Nanobody mutations at a helical site on a bacterial PIN domain protein

A leucine one position from the target's C-terminus offers a hydrophobic foothold at a site otherwise rich in charged side chains. The target is a bacterial PIN domain-containing protein, and the binder is a 112-residue nanobody (VHH). All structures and binding outcomes described here come from computation, and none has been measured.

Target sequence: MRVFLDANILFSAAKSDGAVRAMLQLLVDRGHDCRADAYVVAEARRNLTAKGPEALDVLNTLLADLQIAAATPAAEQSGDLDWLPEKDRPVLAAAIRLACEVLVTGDRTHFGPGYGQTFGGVTIHSPRSLVEQLLA

Starting nanobody: EVQLVESGGGLVQAGGSLRLSCVASGIDIEYRAMAWYRQPPGNERDWVATILLDIAQYADSVKGRFTVSRDNAKNTLYLQMNSLEPEDTATYYCWDERSNIWGQGTLVTVSS

Predicted complex (target, then binder):
């Protein structure tokens, strides 16, 4: 399964040995294709620099198991994105451009209305709903 | 070193109940994908249940009768088995997916 990771997933997995890291480790251990781009990686680095710089080395280790792409140029962002705030549109657009089957995000406020729905072949999951699918 | 030790197996009559335990050492089970498998006499090892966090999944043959759970303070995985049938007779193993370590197993015999 090709899975795109939002910045808050990268942040949470790097910051603590908790539920989000457990999910990411299960994805990698089962040989799923975990993807990110420079846009979400930069956001995760900014947030860790501000809130937990000690975890930046852990982030770098986690990134070694991912497929990291260049950010999607604004002119190439396509799909049904208007329901998202402008800052979140590049995340879904990247998942679509990279042909991911899943976008996993903890952002209930902005991505929550899209949980369980499919946009351009990409189904949006919370961490919990993705674990439910992985264990099924 | 990861070690898993099952216990609680025994002889039970059909319709009865039994709770298996799997005590883990060398890992913290709280954030591990862990599972129960069983091997009926003369057969291959079959999946029974998996748990990660508070999310569990079950084989169709045991749904509604078996419940997997854990006690993080005791570092112990449980399998509660209710409404037991002779077809549930097997050696039961716990498994830690990440380490690929198995316990030594505990025998459950269900008599009619």
């Amino acid at each position: 399964m090709r899975v795109f990771l939002d910045a808050n997933i990268l942040f949470s997995a790097a910051k603590s040995d908790g539920a989000v890291r457990a999910m990411l480790q299960l994805l990698v251990d089962r040989g799923h294709d975990c993807r990110a781009d420079a846009y979400v990686v930069a956001e995760a680095r900014r947030n860790l620099t501000a809130k937990g710089p000690e975890a930046l080395d852990v982030l770098n280790t986690l990134l070694a198991d991912l497929q990291i792409a260049a950010a999607t140029p604004a002119a190439e962002q396509s799909g049904d994105l208007d329901w998202l705030p402008e800052k979140d549109r590049p995340v879904l657009a990247a998942a679509i451009r990279l042909a991911c089957e899943v976008l996993v995000t903890g952002d209930r406020t902005h991505f929550g209305p899209g949980y369980g729905q499919t946009f351009g072949g990409v189904t949006i999951h919370s961490p919990r709903s993705l674990v439910e699918q992985l264990l099924a | 070193e990861v070690q898993l030790v099952e216990s609680g197996g025994g002889l039970v009559q059909a319709g009865g109940s039994l709770r298996l335990s799997c005590v883990a050492s060398g890992i913290d089970i709280e954030y591990r994908a862990m599972a129960w498998y069983r091997q009926p006499p003369g057969n291959e090892r079959d999946w029974v249940a998996t748990i990660l966090l508070d999310i569990a999944q079950y084989a169709d043959s045991v749904k509604g009768r078996f419940t997997v759970s854990r006690d993080n303070a005791k570092n112990t995985l449980y399998l509660q088995m209710n409404s037991l049938e002779p077809e549930d007779t097997a050696t039961y193993y716990c498994w830690d997916e990440r380490s690929n370590i198995w316990g030594q197993g505990t025998l459950v015999t269900v008599s009619s």

Residues are numbered sequentially along each chain, without an antibody numbering scheme. The site comprises two mostly helical stretches of the target, Asp17 to Arg30 and Arg128 to Ala136. In the starting model, the nanobody's CDR1 and CDR3 loops face the first stretch, while CDR2 reaches both. Each step mutates the parent sequence, meaning the best design so far, and is compared with it.

Step 1. I51A/L53M changes two CDR2 residues: Ile51, which only grazes target Leu135, and Leu53, which rests against target Ala19. Predicted binding is stronger, and the double mutant becomes the parent sequence. Ala51 remains marginal to the interface, and Met53 keeps the contact with Ala19. A flexible methionine may fit this surface more easily than a branched leucine, but the unchanged contacts offer no explanation, and neither mutation can be credited alone.

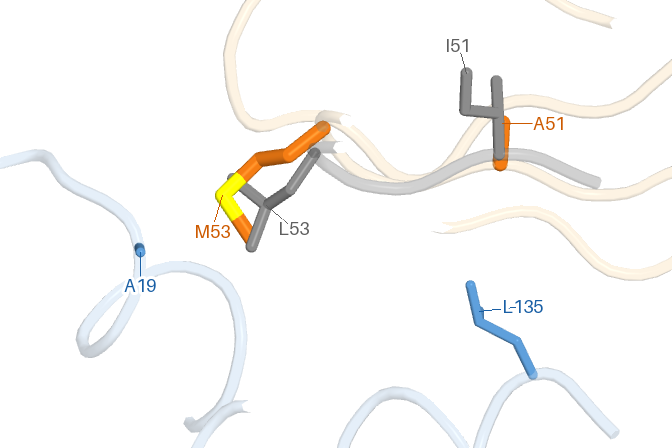
I51A/L53M near target Ala19 and Leu135, with old side chains in gray, new ones in orange and target residues in blue. These views use one predicted model apiece and draw its polar contacts as dashes; some don't hold up in repeat predictions, and the text doesn't count them.

Step 2. R98P replaces a CDR3 arginine that lies against target Gln25, hydrogen-bonds to it and forms a salt bridge with target Asp29. The result is a large predicted loss, so Arg98 stays. Proline makes only glancing contact with Asp29. It has neither the charge nor the reach of arginine, which probably accounts for the loss, and its ring may also constrain the loop.

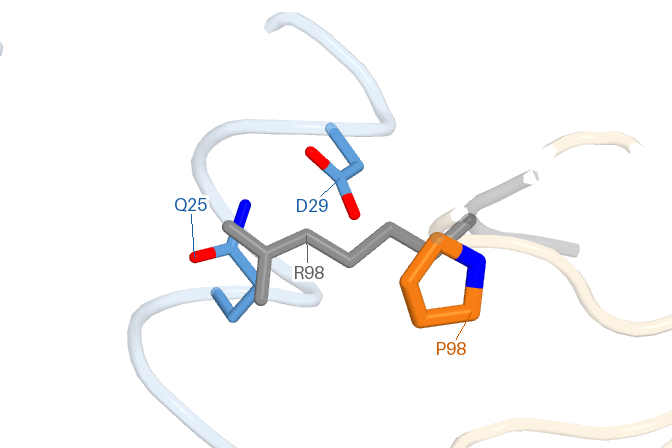
R98P with target Gln25 and Asp29.

Step 3. D54N alters the CDR2 aspartate that forms a salt bridge with target Arg128. The mutation is predicted to be harmless but brings no clear gain, and the parent sequence keeps Asp54. Asparagine, similar in shape but neutral, hydrogen-bonds to the same arginine. A polar partner for Arg128 therefore seems sufficient, even without a negative charge.

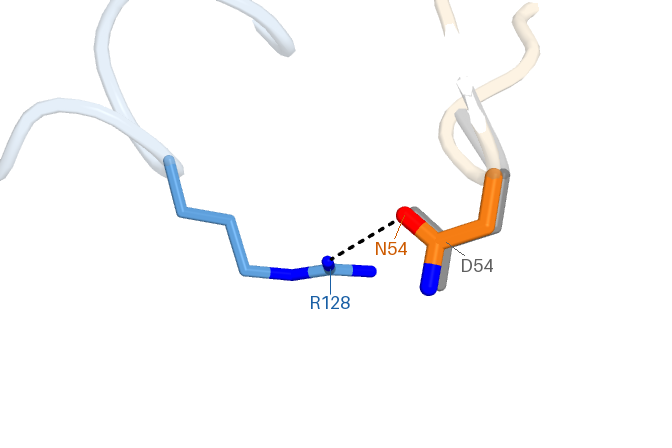
D54N with target Arg128.

Step 4. Y31K exchanges a CDR1 tyrosine that covers target Gly18, Ala19 and Ala22 for lysine. This gives a predicted gain and is carried forward. Lys31 lies alongside target Asp17 and forms a salt bridge with it. Elsewhere in the binder, Met53 picks up contact with Ala22, while Arg98 loses its hydrogen bond to Gln25. The likely benefit is a new charge pair at the edge of the site, with methionine covering some of the surface that tyrosine vacates.

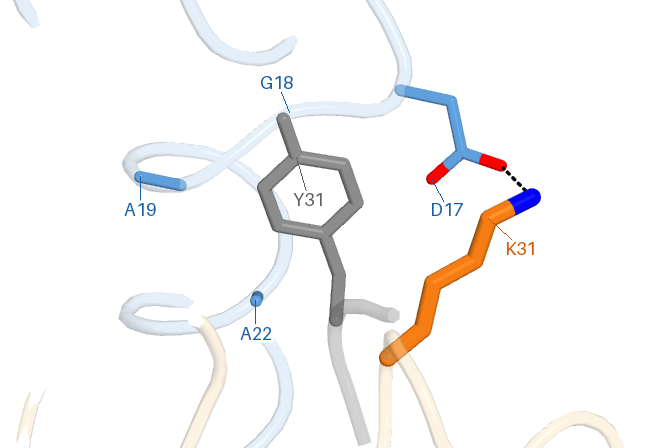
Y31K with target Asp17, Gly18, Ala19 and Ala22.

Step 5. R98Y places an aromatic side chain where the binder's arginine now contacts target Gln25 and pairs with target Asp29. Predicted binding is much weaker, and the mutation is dropped. The variant has no reliably modelled binding position, so no contacts can be assigned to the tyrosine. Together with step 2, this suggests that the position needs a positive charge facing Asp29, for which bulk and a hydroxyl group are no substitute.

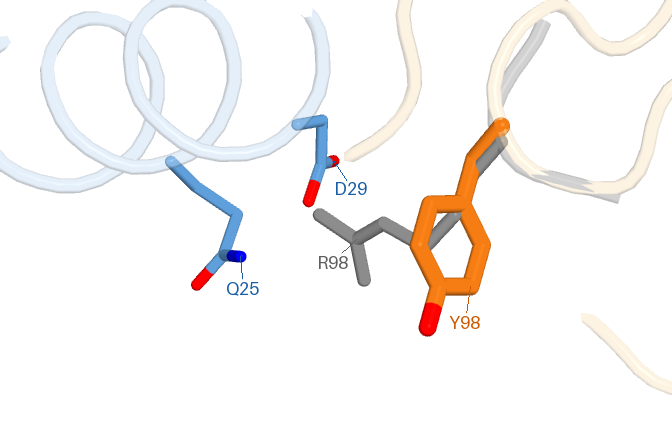
R98Y, laid onto the parent's pose, with target Gln25 and Asp29.

Step 6. A33P mutates a CDR1 alanine that just brushes target Leu26. It is predicted to be helpful and joins the parent sequence. The proline ring sits properly against Leu26, although the binder's Leu52 gives up its contact with target Val131. The added nonpolar surface plausibly suits the leucine, and proline may also steady the loop by restricting its backbone.

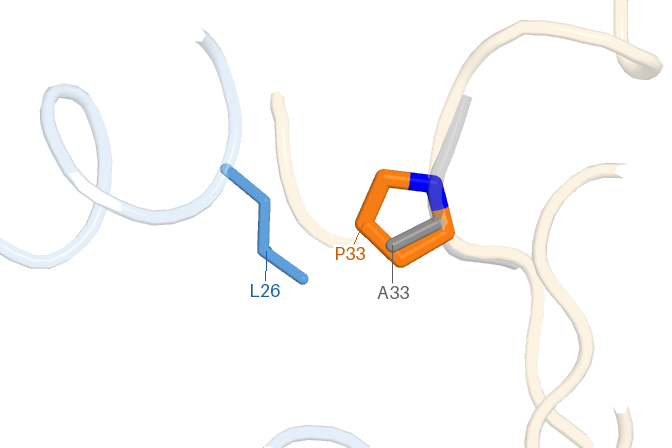
A33P with target Leu26.

Step 7. T50V swaps the hydroxyl of a CDR2 threonine, which lies against target Leu135, for a methyl group. A predicted loss follows, and Thr50 is retained. Valine still contacts Leu135, but the binder's Leu52 no longer meets target Ala22. Since threonine and valine are nearly the same shape, the hydroxyl may help to position the loop, though the contacts do not establish this. Greater hydrophobicity beside a leucine is not necessarily an advantage.

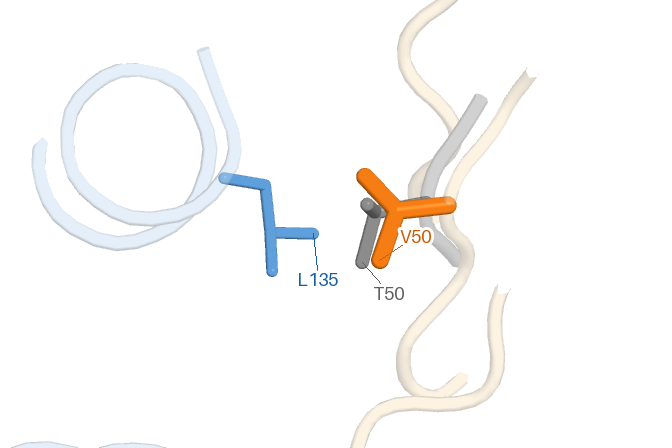
T50V with target Leu135.

Step 8. E97I substitutes isoleucine for the CDR3 glutamate that forms a salt bridge with target Arg30. The mutation is predicted to be very harmful and is not kept. The model cannot place this variant on the target with confidence. A hydrocarbon side chain leaves Arg30 without its charged partner, which suggests that this pair helps to anchor the nanobody.

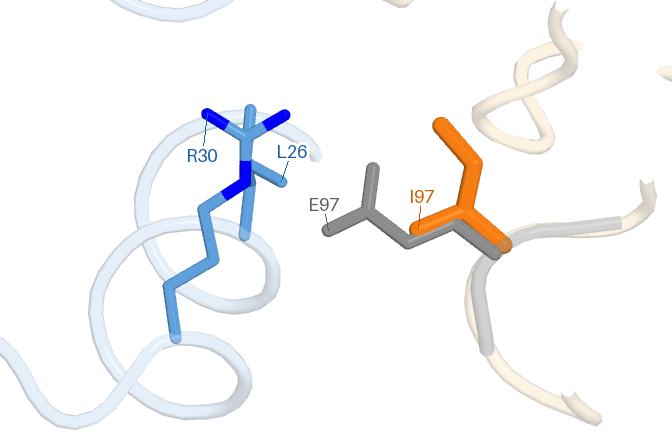
E97I, laid onto the parent's pose, with target Leu26 and Arg30.

Step 9. I55L moves the branch point of a CDR2 side chain that nestles among target Arg128, Val131, Glu132 and Leu135. Predicted binding is weaker, leaving the parent sequence unchanged. Leucine keeps Arg128 and Val131 but loses Glu132 and Leu135. The binder also loses the salt bridge from Asp54 to Arg128 and a hydrogen bond from Gln57 to the Glu132 backbone. Isoleucine's shape appears to seat this part of CDR2 on the C-terminal helix, holding its polar neighbors in register.

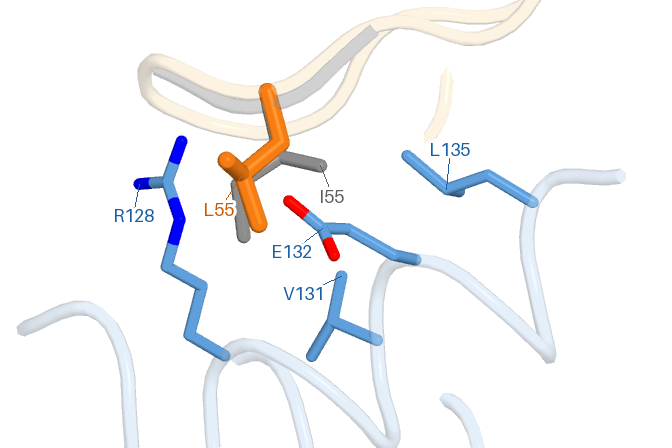
I55L with target Arg128, Val131, Glu132 and Leu135.

Step 10. T50R/Q57F enlarges two CDR2 residues. Thr50 contacts target Leu135, while Gln57 lies against Leu135 and Ala136 and hydrogen-bonds to the backbone of target Glu132. The pair produces a large predicted loss and is discarded. Arg50 touches Leu135 and hydrogen-bonds to its backbone, and Phe57 keeps the nonpolar contacts but cannot bond to Glu132. The binder's Lys31 also gains a hydrogen bond to the target's Asp17 backbone, and Leu52 regains Val131. Crowding around Leu135 or the missing glutamine bond could outweigh these additions, but the two mutations cannot be separated.

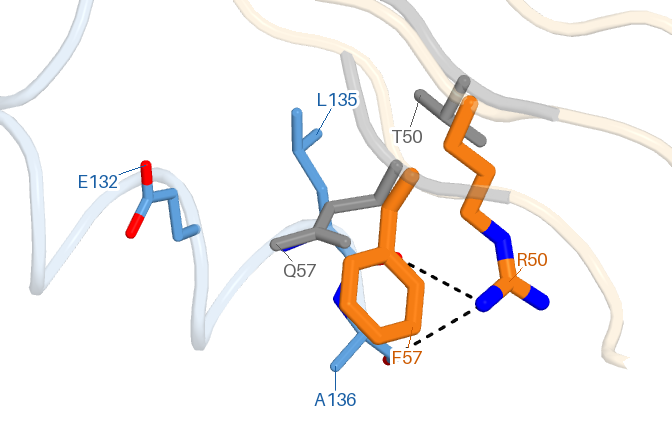
T50R/Q57F with target Glu132, Leu135 and Ala136.

Step 11. L52F changes the CDR2 leucine that spans both target helices by touching Ala22, Leu26 and Leu135. Predicted binding is far weaker, so Leu52 remains. Phenylalanine keeps those contacts and adds target Met23 and Val131, and Lys31 again bonds to the Asp17 backbone. However, the binder's Met53 loses target Gly18, and Gln57 loses target Ala136. The ring may be too large for the space between the helices and so displace its neighbors, in which case touching more residues does not mean fitting better.

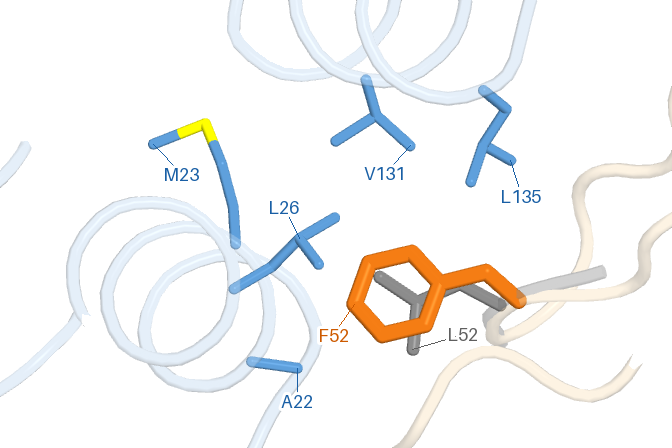
L52F with target Ala22, Met23, Leu26, Val131 and Leu135.

Step 12. T50S/L52Y shortens the binder's threonine beside target Leu135 and puts tyrosine in place of the leucine that contacts target Ala22, Leu26 and Leu135. The combination is predicted to be very harmful and is not adopted. Both new residues keep the old contacts, and Tyr52 adds a hydrogen bond to the Ala22 backbone. Meanwhile, the binder's Lys31 no longer lies against target Asp17, and Met53 loses target Gly18 and Ala19. Step 11 makes the aromatic ring the likelier cause, although serine may contribute.

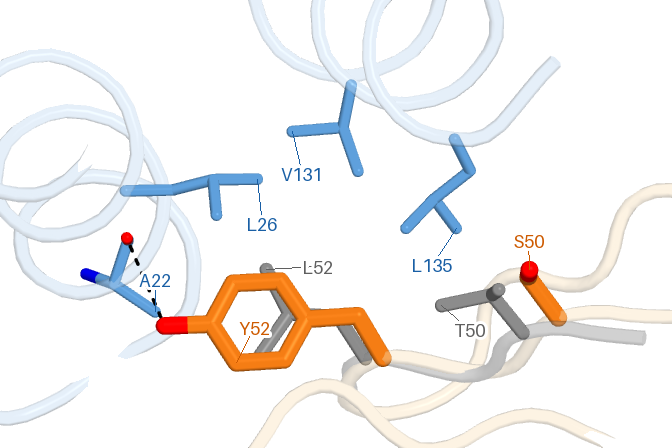
T50S/L52Y with target Ala22, Leu26, Val131 and Leu135.

Step 13. P33V/R98S replaces the CDR1 proline on target Leu26 and the CDR3 arginine paired with target Asp29. The outcome is a predicted loss, and the parent sequence stands. Val33 reaches both Leu26 and Leu135, but Ser98 makes no consistent contact with the target. Elsewhere in the binder, Lys31 bonds to the Asp17 backbone, Leu52 regains Val131 and Met53 loses Ala22. Removal of the Asp29 salt bridge is a plausible cause, in line with steps 2 and 5. The loss is smaller than in those steps, perhaps because serine is less disruptive or valine partly compensates.

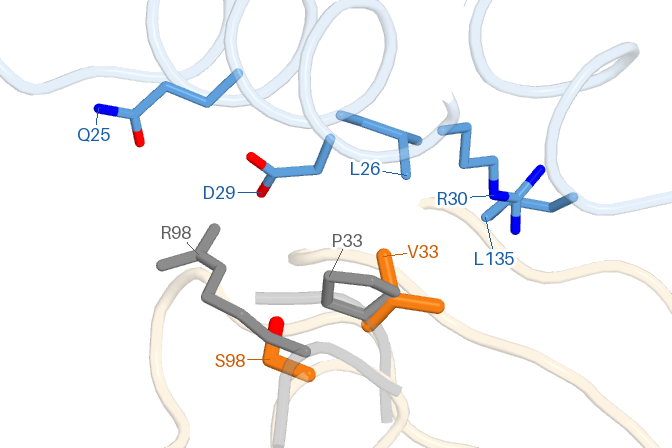
P33V/R98S with target Gln25, Leu26, Asp29, Arg30 and Leu135.

Step 14. E97D shortens the CDR3 glutamate paired with target Arg30 by one methylene group while preserving its charge. The predicted loss is large, and Glu97 is kept. Aspartate still forms the salt bridge, Lys31 gains the bond to the target's Asp17 backbone, and Met53 loses target Ala22. These modest changes do not explain the size of the loss. One possibility is that the shorter side chain reaches Arg30 only by straining the loop or shifting the nanobody.

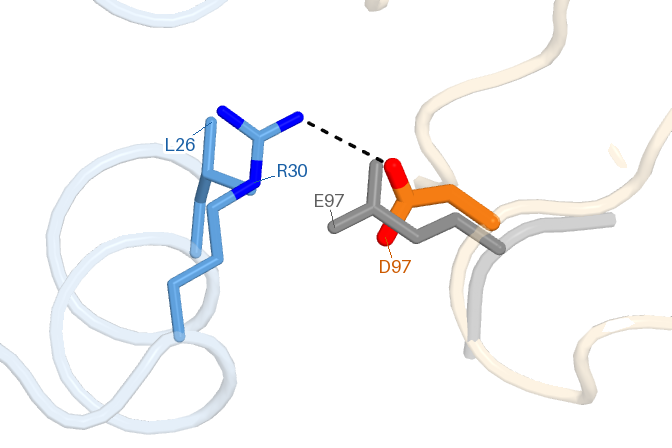
E97D with target Leu26 and Arg30.

Step 15. M53F introduces a ring at the CDR2 methionine that lies over target Gly18, Ala19 and Ala22. Predicted binding is essentially unchanged, and the parent sequence keeps Met53. Phenylalanine covers the same residues. Glycine and alanine present a low, open surface, which probably accommodates a ring more readily than the space around the binder's position 52.

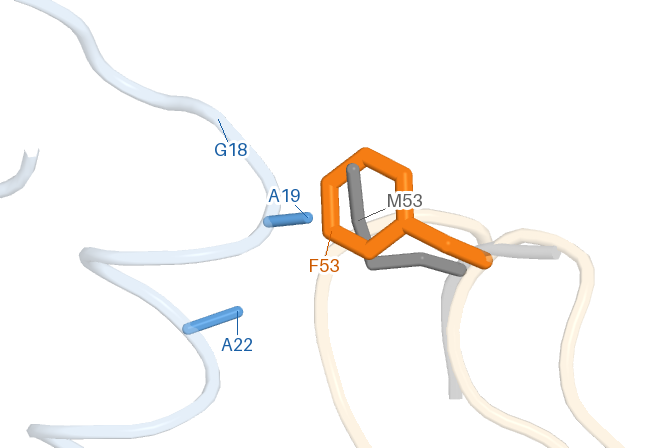
M53F with target Gly18, Ala19 and Ala22.

The best design overall is the one reached in step 6, carrying Y31K/A33P/I51A/L53M. Its predicted binding is much stronger than that of the starting nanobody, and its interface is modelled with confidence.

Final nanobody: EVQLVESGGGLVQAGGSLRLSCVASGIDIEKRPMAWYRQPPGNERDWVATALMDIAQYADSVKGRFTVSRDNAKNTLYLQMNSLEPEDTATYYCWDERSNIWGQGTLVTVSS

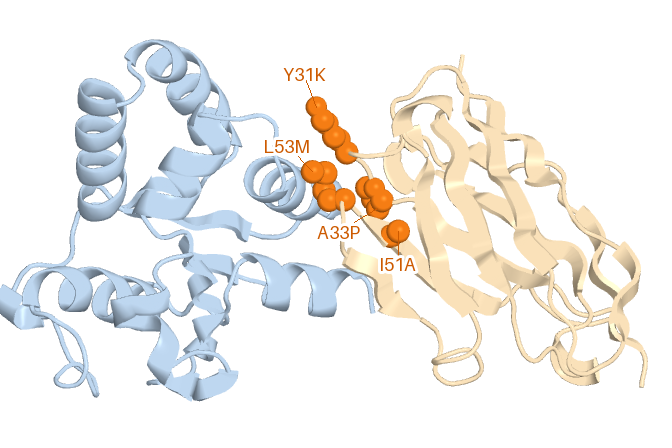
The final complex, with the target in pale blue, the binder in pale orange and the side chains that differ from the start as orange spheres.

Against this target, the predictions favor a closely fitted nonpolar center bordered by complementary charges. In the center, the binder's Leu52 spans target Ala22, Leu26 and Leu135, Ile55 sits on the C-terminal helix, and Pro33 meets Leu26. Position 53 accepts methionine or phenylalanine over target Gly18, Ala19 and Ala22. Around the target's C-terminus, the favored design keeps Thr50 beside Leu135 and Gln57 bonded to the Glu132 backbone, with framework Trp47 against Ala136.

At the border, the predictions favor glutamate at binder position 97 for target Arg30, arginine at 98 for target Asp29 and lysine at 31 for target Asp17. Either aspartate or asparagine at 54 serves target Arg128. They disfavor aromatic rings at 52, uncharged residues at 97 or 98, and the paired enlargement of 50 and 57. Even the conservative mutations T50V, I55L and E97D weaken predicted binding, so side-chain length, branching and polarity all need to match the site.